A binder for this site on the DUF192 domain-containing protein from Burkholderiales must cover greasy and charged surface at once. Aromatic and aliphatic side chains lie across the target's strands and loops, among arginines, a lysine and acidic residues. Burying nonpolar groups is generally favorable, whereas taking a charge out of water is costly unless it finds a partner.

The target sequence is: MSRSRHSLIPLRIDGQPTRREVAHRRGWLGHALAFQGKDAQPGACGTWLMRCHSVVNLHRSVDIAFLGEDGTVIKVCAKVRPWEVVICRKASSALTLRRGLASRLGLRPGVPLDLHA

The starting design, a 69-residue minibinder, is: MERLLDTYRFRLKEGELKIYVYKTPNSFKLKLKHKKKVAILEFSDEEEFEEFVESLLEVVEELIREERR

This is the structural model for those sequences.
Amino acid sequence: MSRSRHSLIPLRIDGQPTRREVAHRRGWLGHALAFQGKDAQPGACGTWLMRCHSVVNLHRSVDIAFLGEDGTVIKVCAKVRPWEVVICRKASSALTLRRGLASRLGLRPGVPLDLHA
Amino acid sequence: MERLLDTYRFRLKEGELKIYVYKTPNSFKLKLKHKKKVAILEFSDEEEFEEFVESLLEVVEELIREERR
């Protein structure tokens, strides 16, 4: 059983590399779970939740950026608390980040992200 | 008309988490209640619903174990 960097995805913002990587997880019919698992991948600054428009946050306060099909940020929900649900019906995926990181990365509606699995 | 199938209760550090599982004529619903927060999620596919519920319960149990350390 390996803790593999093969599952991490380079994060690019506005066409530029950020030197950060994210893990990924799929959703279930538009719903996804945001949490830090016991086998969390070291080096990941967040998790890309694919195929969702609704996120249940289960663990720690996080920032959540909802993305359109083209990877453009639609909505940023900062400091989402545990057991909160955030929804963005226009979104095709969501990026969960450590609390405060969305601001430091300049994420806001209209910013294009590039995530390739 | 929805029918309650299951209820799960978890004692967390900051109060009780209740998860209610419903079947409707065409869908499945989850209601998550913690303190005064309520979230409702709806699923149209039974297999995806069951996988989501299983994943949710596993994560909740892990978080409870983490709180007890």

The binder meets the site mainly with its helix and fourth strand. All structures and effects on binding described here are computed predictions, not measurements. Each variant is made from the running best, initially the starting design, and compared with it.

The swap F52W enlarges a ring on the binder's helix that rests against target Trp28, His31 and Leu33. It is predicted to impair binding and is dropped. The variant cannot be placed reliably on the target, perhaps because an indole is too bulky for the space the phenyl ring fills.

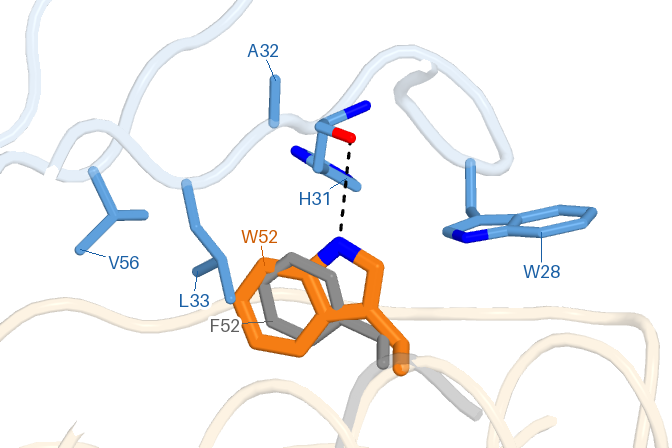
F52W beside target Trp28, His31 and Leu33, with the old side chain gray, the new one orange and target residues blue. These views use one predicted model apiece and draw its polar contacts as dashes; the text counts only contacts that most of the models share.

Farther along the helix, L63I alters a leucine that touches target Leu58, His59 and Trp83. The variant ranks better and becomes the running best. Isoleucine keeps the same partners, so the contacts do not explain the gain, though its different branching may fit them more closely.

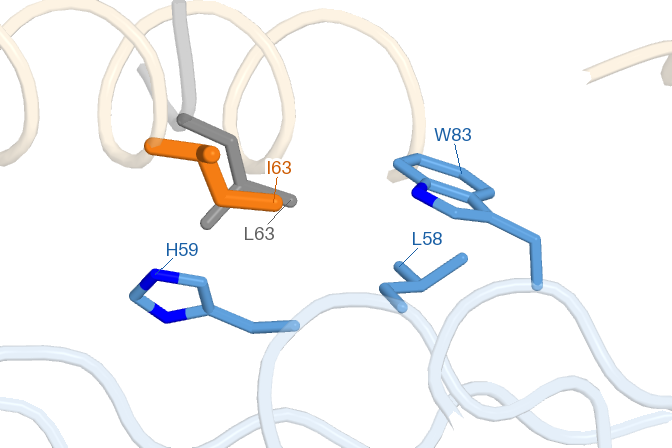
L63I with target Leu58, His59 and Trp83.

E51R reverses the charge of a helix glutamate that forms a salt bridge with target Arg26. This is expected to reduce affinity, and the glutamate stays. The new arginine only grazes target Trp28, and binder Leu56 loses touch with target Leu33. Trading an ion pair for neighboring positive charges is the likely cost.

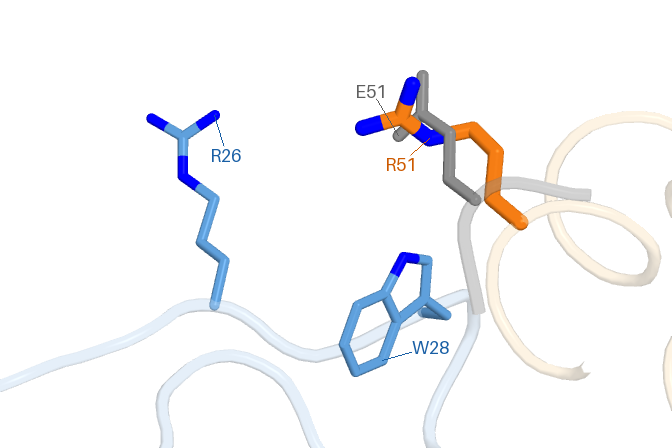
E51R near target Arg26 and Trp28.

H34Q+E48H+F52Q+I63V changes the third strand and the helix. Binder His34 and Ile63 both touch target Trp83, Glu48 pairs with target Arg26, and Phe52 lies against target Trp28, His31 and Leu33. The combination ranks far worse and is discarded. No dependable complex emerges. Losing nonpolar surface along with a salt bridge could account for this, but no single swap can be blamed.

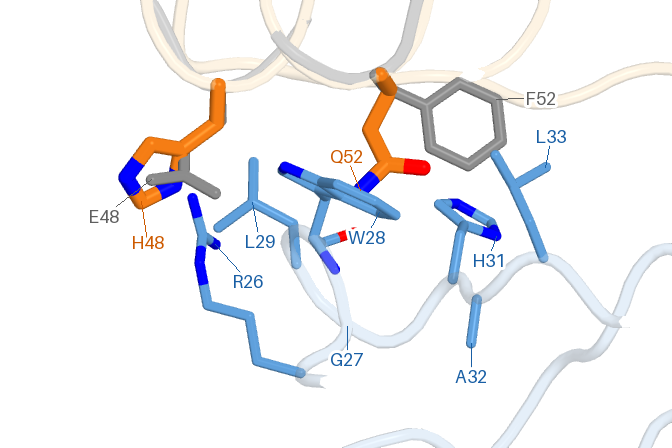
F52Q and E48H laid onto the earlier design's pose, near target Arg26, Trp28, Leu29 and His31.

E62A trims a helix glutamate that hydrogen-bonds to the backbone of target Lys38. Predicted binding is essentially unchanged, so the running best stands. Alanine makes no lasting contact, which suggests that the bond was worth little more than those the glutamate could make with water.

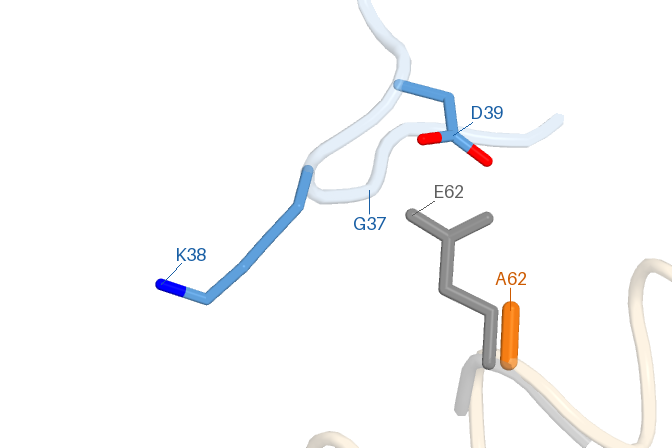
E62A beside target Gly37, Lys38 and Asp39.

On the fourth strand, F43M replaces a ring lying against target Leu29 and His31. The variant ranks about level and is not kept. Methionine retains both partners and also reaches target Trp28, so a flexible nonpolar chain seems an adequate substitute for the ring.

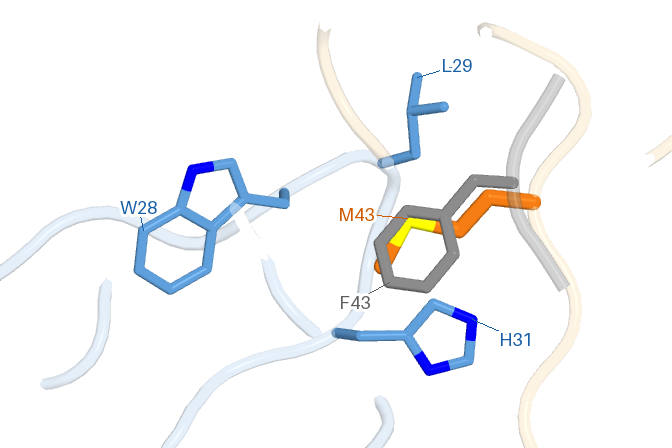
F43M with target Trp28, Leu29 and His31.

L56F+V59Y puts aromatic rings on adjacent helix turns, where Leu56 touches target Leu33 and Leu58, and Val59 touches target Phe35 and Leu58. The pair is predicted to strengthen binding and is carried forward. Both rings keep those partners, and binder Phe56 extends to target Trp83. They probably cover the hydrophobic patch more fully, although their separate shares are unknown.

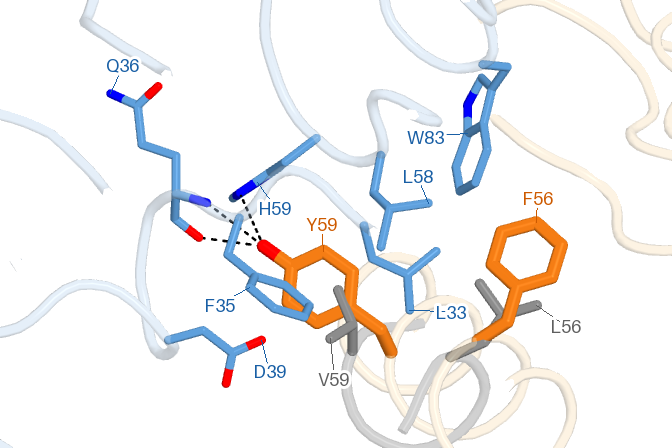
L56F+V59Y among target Leu33, Phe35, Leu58 and Trp83.

K35Y changes a binder loop lysine that has no persistent partner on the target. The variant performs much like the running best in silico and is set aside. Tyrosine finds no stable partner either, so its ring apparently has nothing to bury itself against.

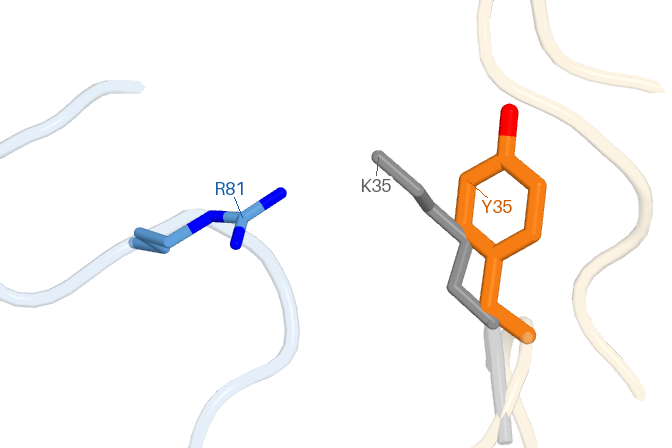
K35Y with target Arg81.

L41A shortens a fourth-strand leucine nestled against target His31 and Val56. It is predicted to impair binding severely, and leucine is retained. The variant has no convincing bound arrangement. Alanine presumably leaves a cavity in the interface, and it may also loosen the binder's own core.

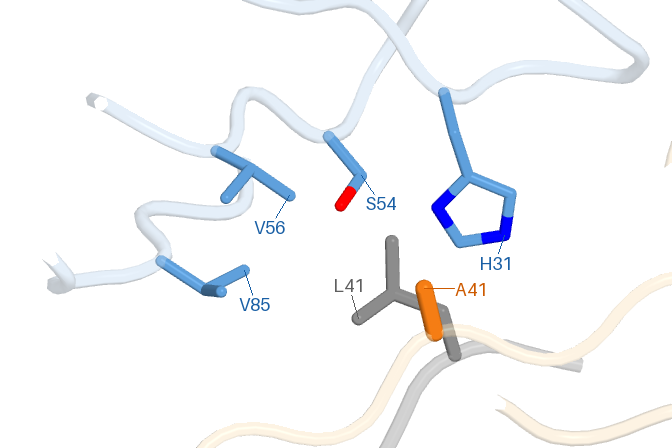
L41A near target His31, Ser54, Val56 and Val85.

L12V+Y59P alters a first-strand leucine touching target Trp83 and the helix tyrosine touching target Phe35 and Leu58. This variant underperforms by a wide margin in silico and is dropped. Its position on the target is uncertain. Proline lacks the backbone amide hydrogen that a helix relies on and is the likelier culprit, but the valine is not tested alone.

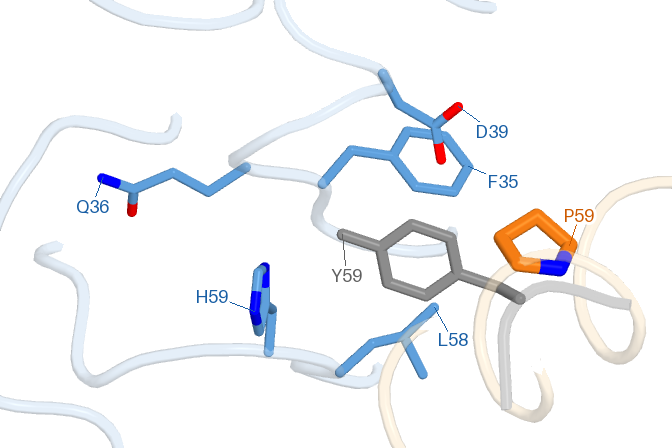
Y59P laid onto the earlier design's pose, near target Phe35, Leu58 and His59.

Y59L exchanges that same tyrosine, with its contacts to target Phe35 and Leu58, for an aliphatic residue. Expected affinity is about the same, and tyrosine stays. Leucine holds both partners and adds target Leu33, suggesting that a helix-compatible hydrophobic side chain suffices in this design, with or without a ring.

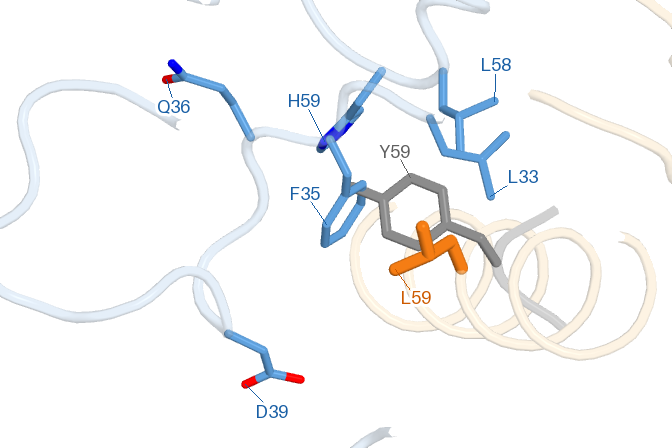
Y59L among target Leu33, Phe35 and Leu58.

E48R+E62T removes helix glutamates that form salt bridges with target Arg26 and Lys38, respectively. The pair is predicted to weaken binding and is not adopted. Binder Arg48 still touches target Leu29 and Thr62 brushes target Phe35, but both bridges vanish, as does the one from binder Glu51 to target Arg26. Since alanine was tolerated at position 62, the charge reversal is the more plausible cause.

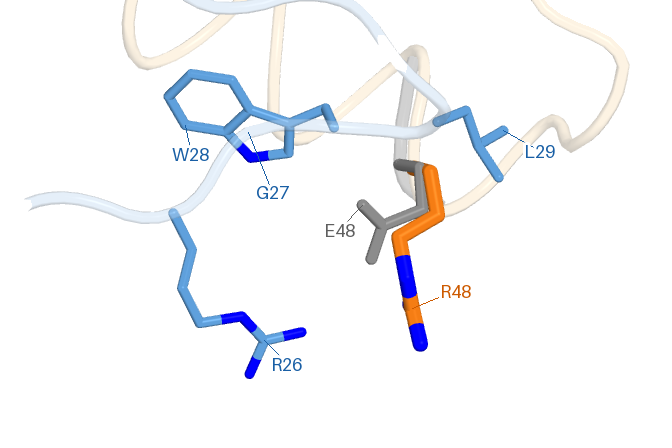
E48R beside target Arg26, Trp28 and Leu29.

On the third strand, H34W enlarges a histidine that leans on target Trp83. The variant outperforms the running best in silico and takes its place. The new tryptophan has the same partner, and its broader, less polar ring probably covers more of the target's indole.

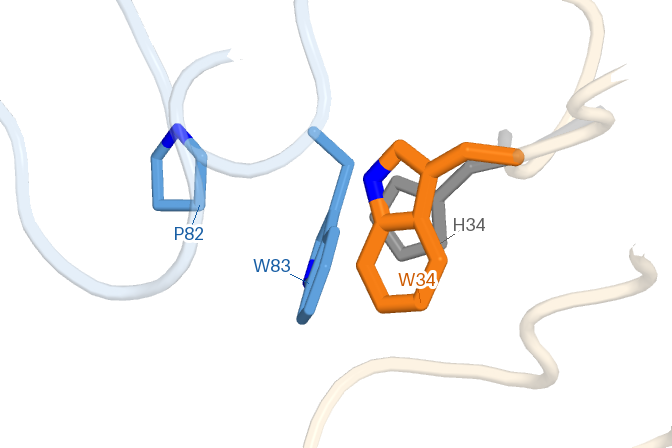
H34W with target Pro82 and Trp83.

W34I puts a branched aliphatic chain in place of the tryptophan facing target Trp83. It ranks worse, so tryptophan remains. Isoleucine still reaches target Trp83, but binder Val60 no longer does, and binder Lys37 loses its salt bridge with target Glu84. Hydrophobicity alone seems unable to replace a wide, flat face.

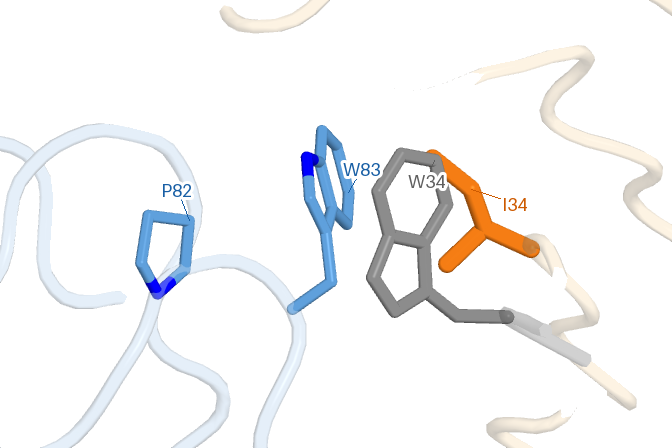
W34I beside target Pro82 and Trp83.

F43W enlarges the fourth-strand ring, which now touches target Trp28, Leu29 and His31. The swap is expected to enhance affinity and joins the running best. Tryptophan lies against target Leu29 and His31 and hydrogen-bonds to the backbone of target Trp28. Neither a phenylalanine nor a methionine side chain can donate that bond, which may explain the gain even though binder Ile63 loses contact with target Leu58 and Trp83.

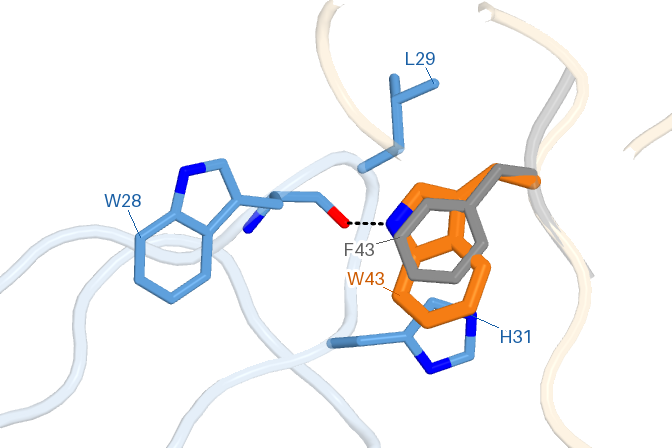
F43W near target Trp28, Leu29 and His31.

E51G+R68E removes a helix glutamate paired with target Arg26 and reverses the charge of a helix arginine that has no regular target contact. The variant underperforms in silico and is discarded. Binder Gly51 scarcely meets target Trp28, Glu68 finds no partner, and Tyr59 loses a hydrogen bond to target His59. The missing polar contacts may be responsible, though neither swap is isolated.

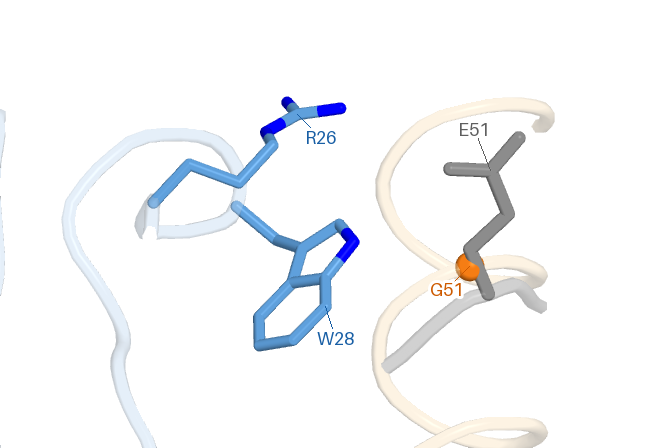
E51G with target Arg26 and Trp28.

W34H returns the tryptophan resting on target Trp83 to histidine. It is predicted to impair binding, and tryptophan is kept. Histidine preserves the contact, but binder Phe52 parts from target Val56, and binder Tyr59 from target His59. The result again points to the value of a large ring at position 34.

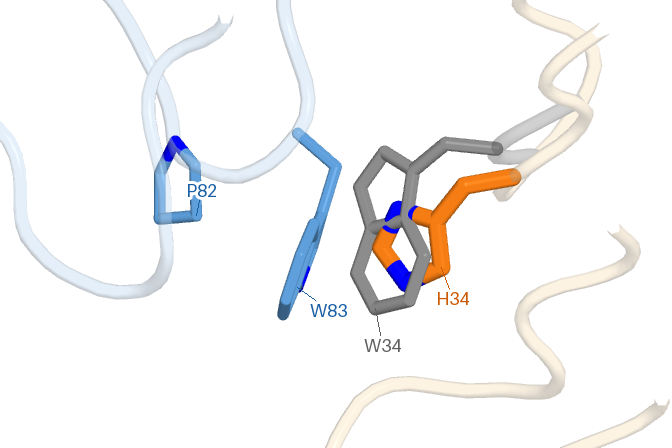
W34H near target Pro82 and Trp83.

W34H+K37R+W43F+Y59L spans sheet and helix. Beforehand, binder Trp34 touches target Trp83, Lys37 pairs with target Glu84, Trp43 bonds to the backbone of target Trp28, and Tyr59 now hydrogen-bonds to target Asp39 and His59. The variant ranks far worse and is dropped. Nonpolar contacts partly survive, but those polar links disappear and binder Arg37 sits near the like charge of target Arg81. Several losses probably add up, as tryptophan was individually preferred at both 34 and 43.

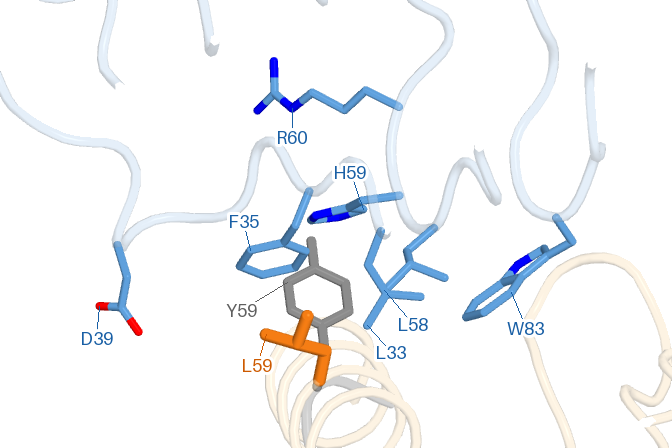
Y59L with target Leu33, Phe35, Asp39, Leu58 and His59.

A39N+E51G+S55E+Y59F changes a fourth-strand alanine touching target Val85, along with part of the helix. There, Glu51 pairs with target Arg26, Ser55 touches target Trp28, and Tyr59 bonds to target Asp39 and His59. The combination is predicted to improve binding and becomes the running best. Binder Asn39 keeps the contact with target Val85, while Glu55 gains a salt bridge with target Arg25 and a hydrogen bond to target Trp28. Binder Phe59, lacking the hydroxyl, settles against target Arg25, Leu33, Phe35 and Leu58. The new ion pair may offset the one lost at position 51, but the credit belongs to the whole set.

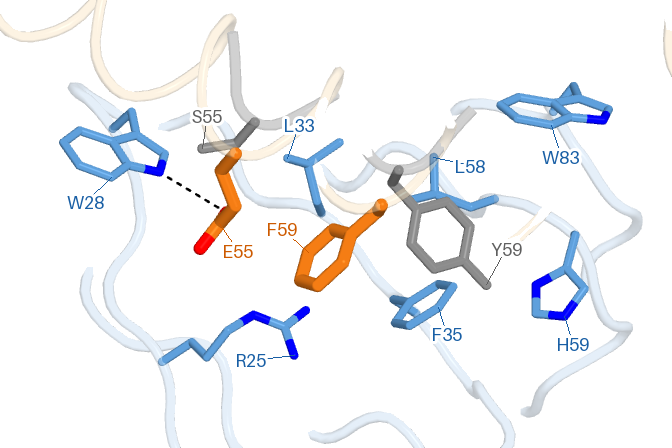
S55E and Y59F among target Arg25, Trp28, Leu33, Phe35 and Leu58.

This variant is the best overall, ranking far above the start with a confidently predicted interface. It carries H34W+A39N+F43W+E51G+S55E+L56F+V59F+L63I.

Its sequence is: MERLLDTYRFRLKEGELKIYVYKTPNSFKLKLKWKKKVNILEWSDEEEFEGFVEEFLEFVEEIIREERR

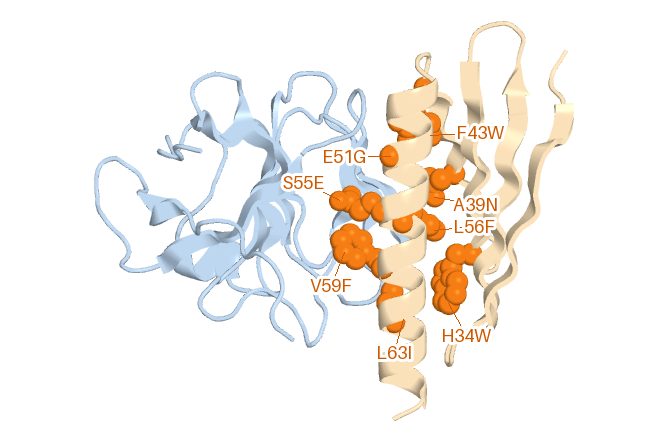
The whole final complex, with the target pale blue, the binder pale orange and side chains that differ from the start as orange spheres.

The predictions favor a well-filled hydrophobic center with acidic residues at its edge. On the binder's sheet, they favor tryptophan at 34 against target Trp83, leucine at 41 against target His31, and tryptophan at 43, which can bond to the target backbone. On the helix, they favor phenylalanine at 52, isoleucine at 63, and sizable hydrophobic side chains at 56 and 59 over target Leu33, Phe35 and Leu58. Glutamates at 48 and at either 51 or 55 appear to suit target Arg26 and Arg25, while the single swaps at binder positions 35 and 62 make little difference.

The predictions disfavor positive charge facing the target's arginines, a smaller side chain at 34 or 41, tryptophan at 52 and, most likely, proline within the helix.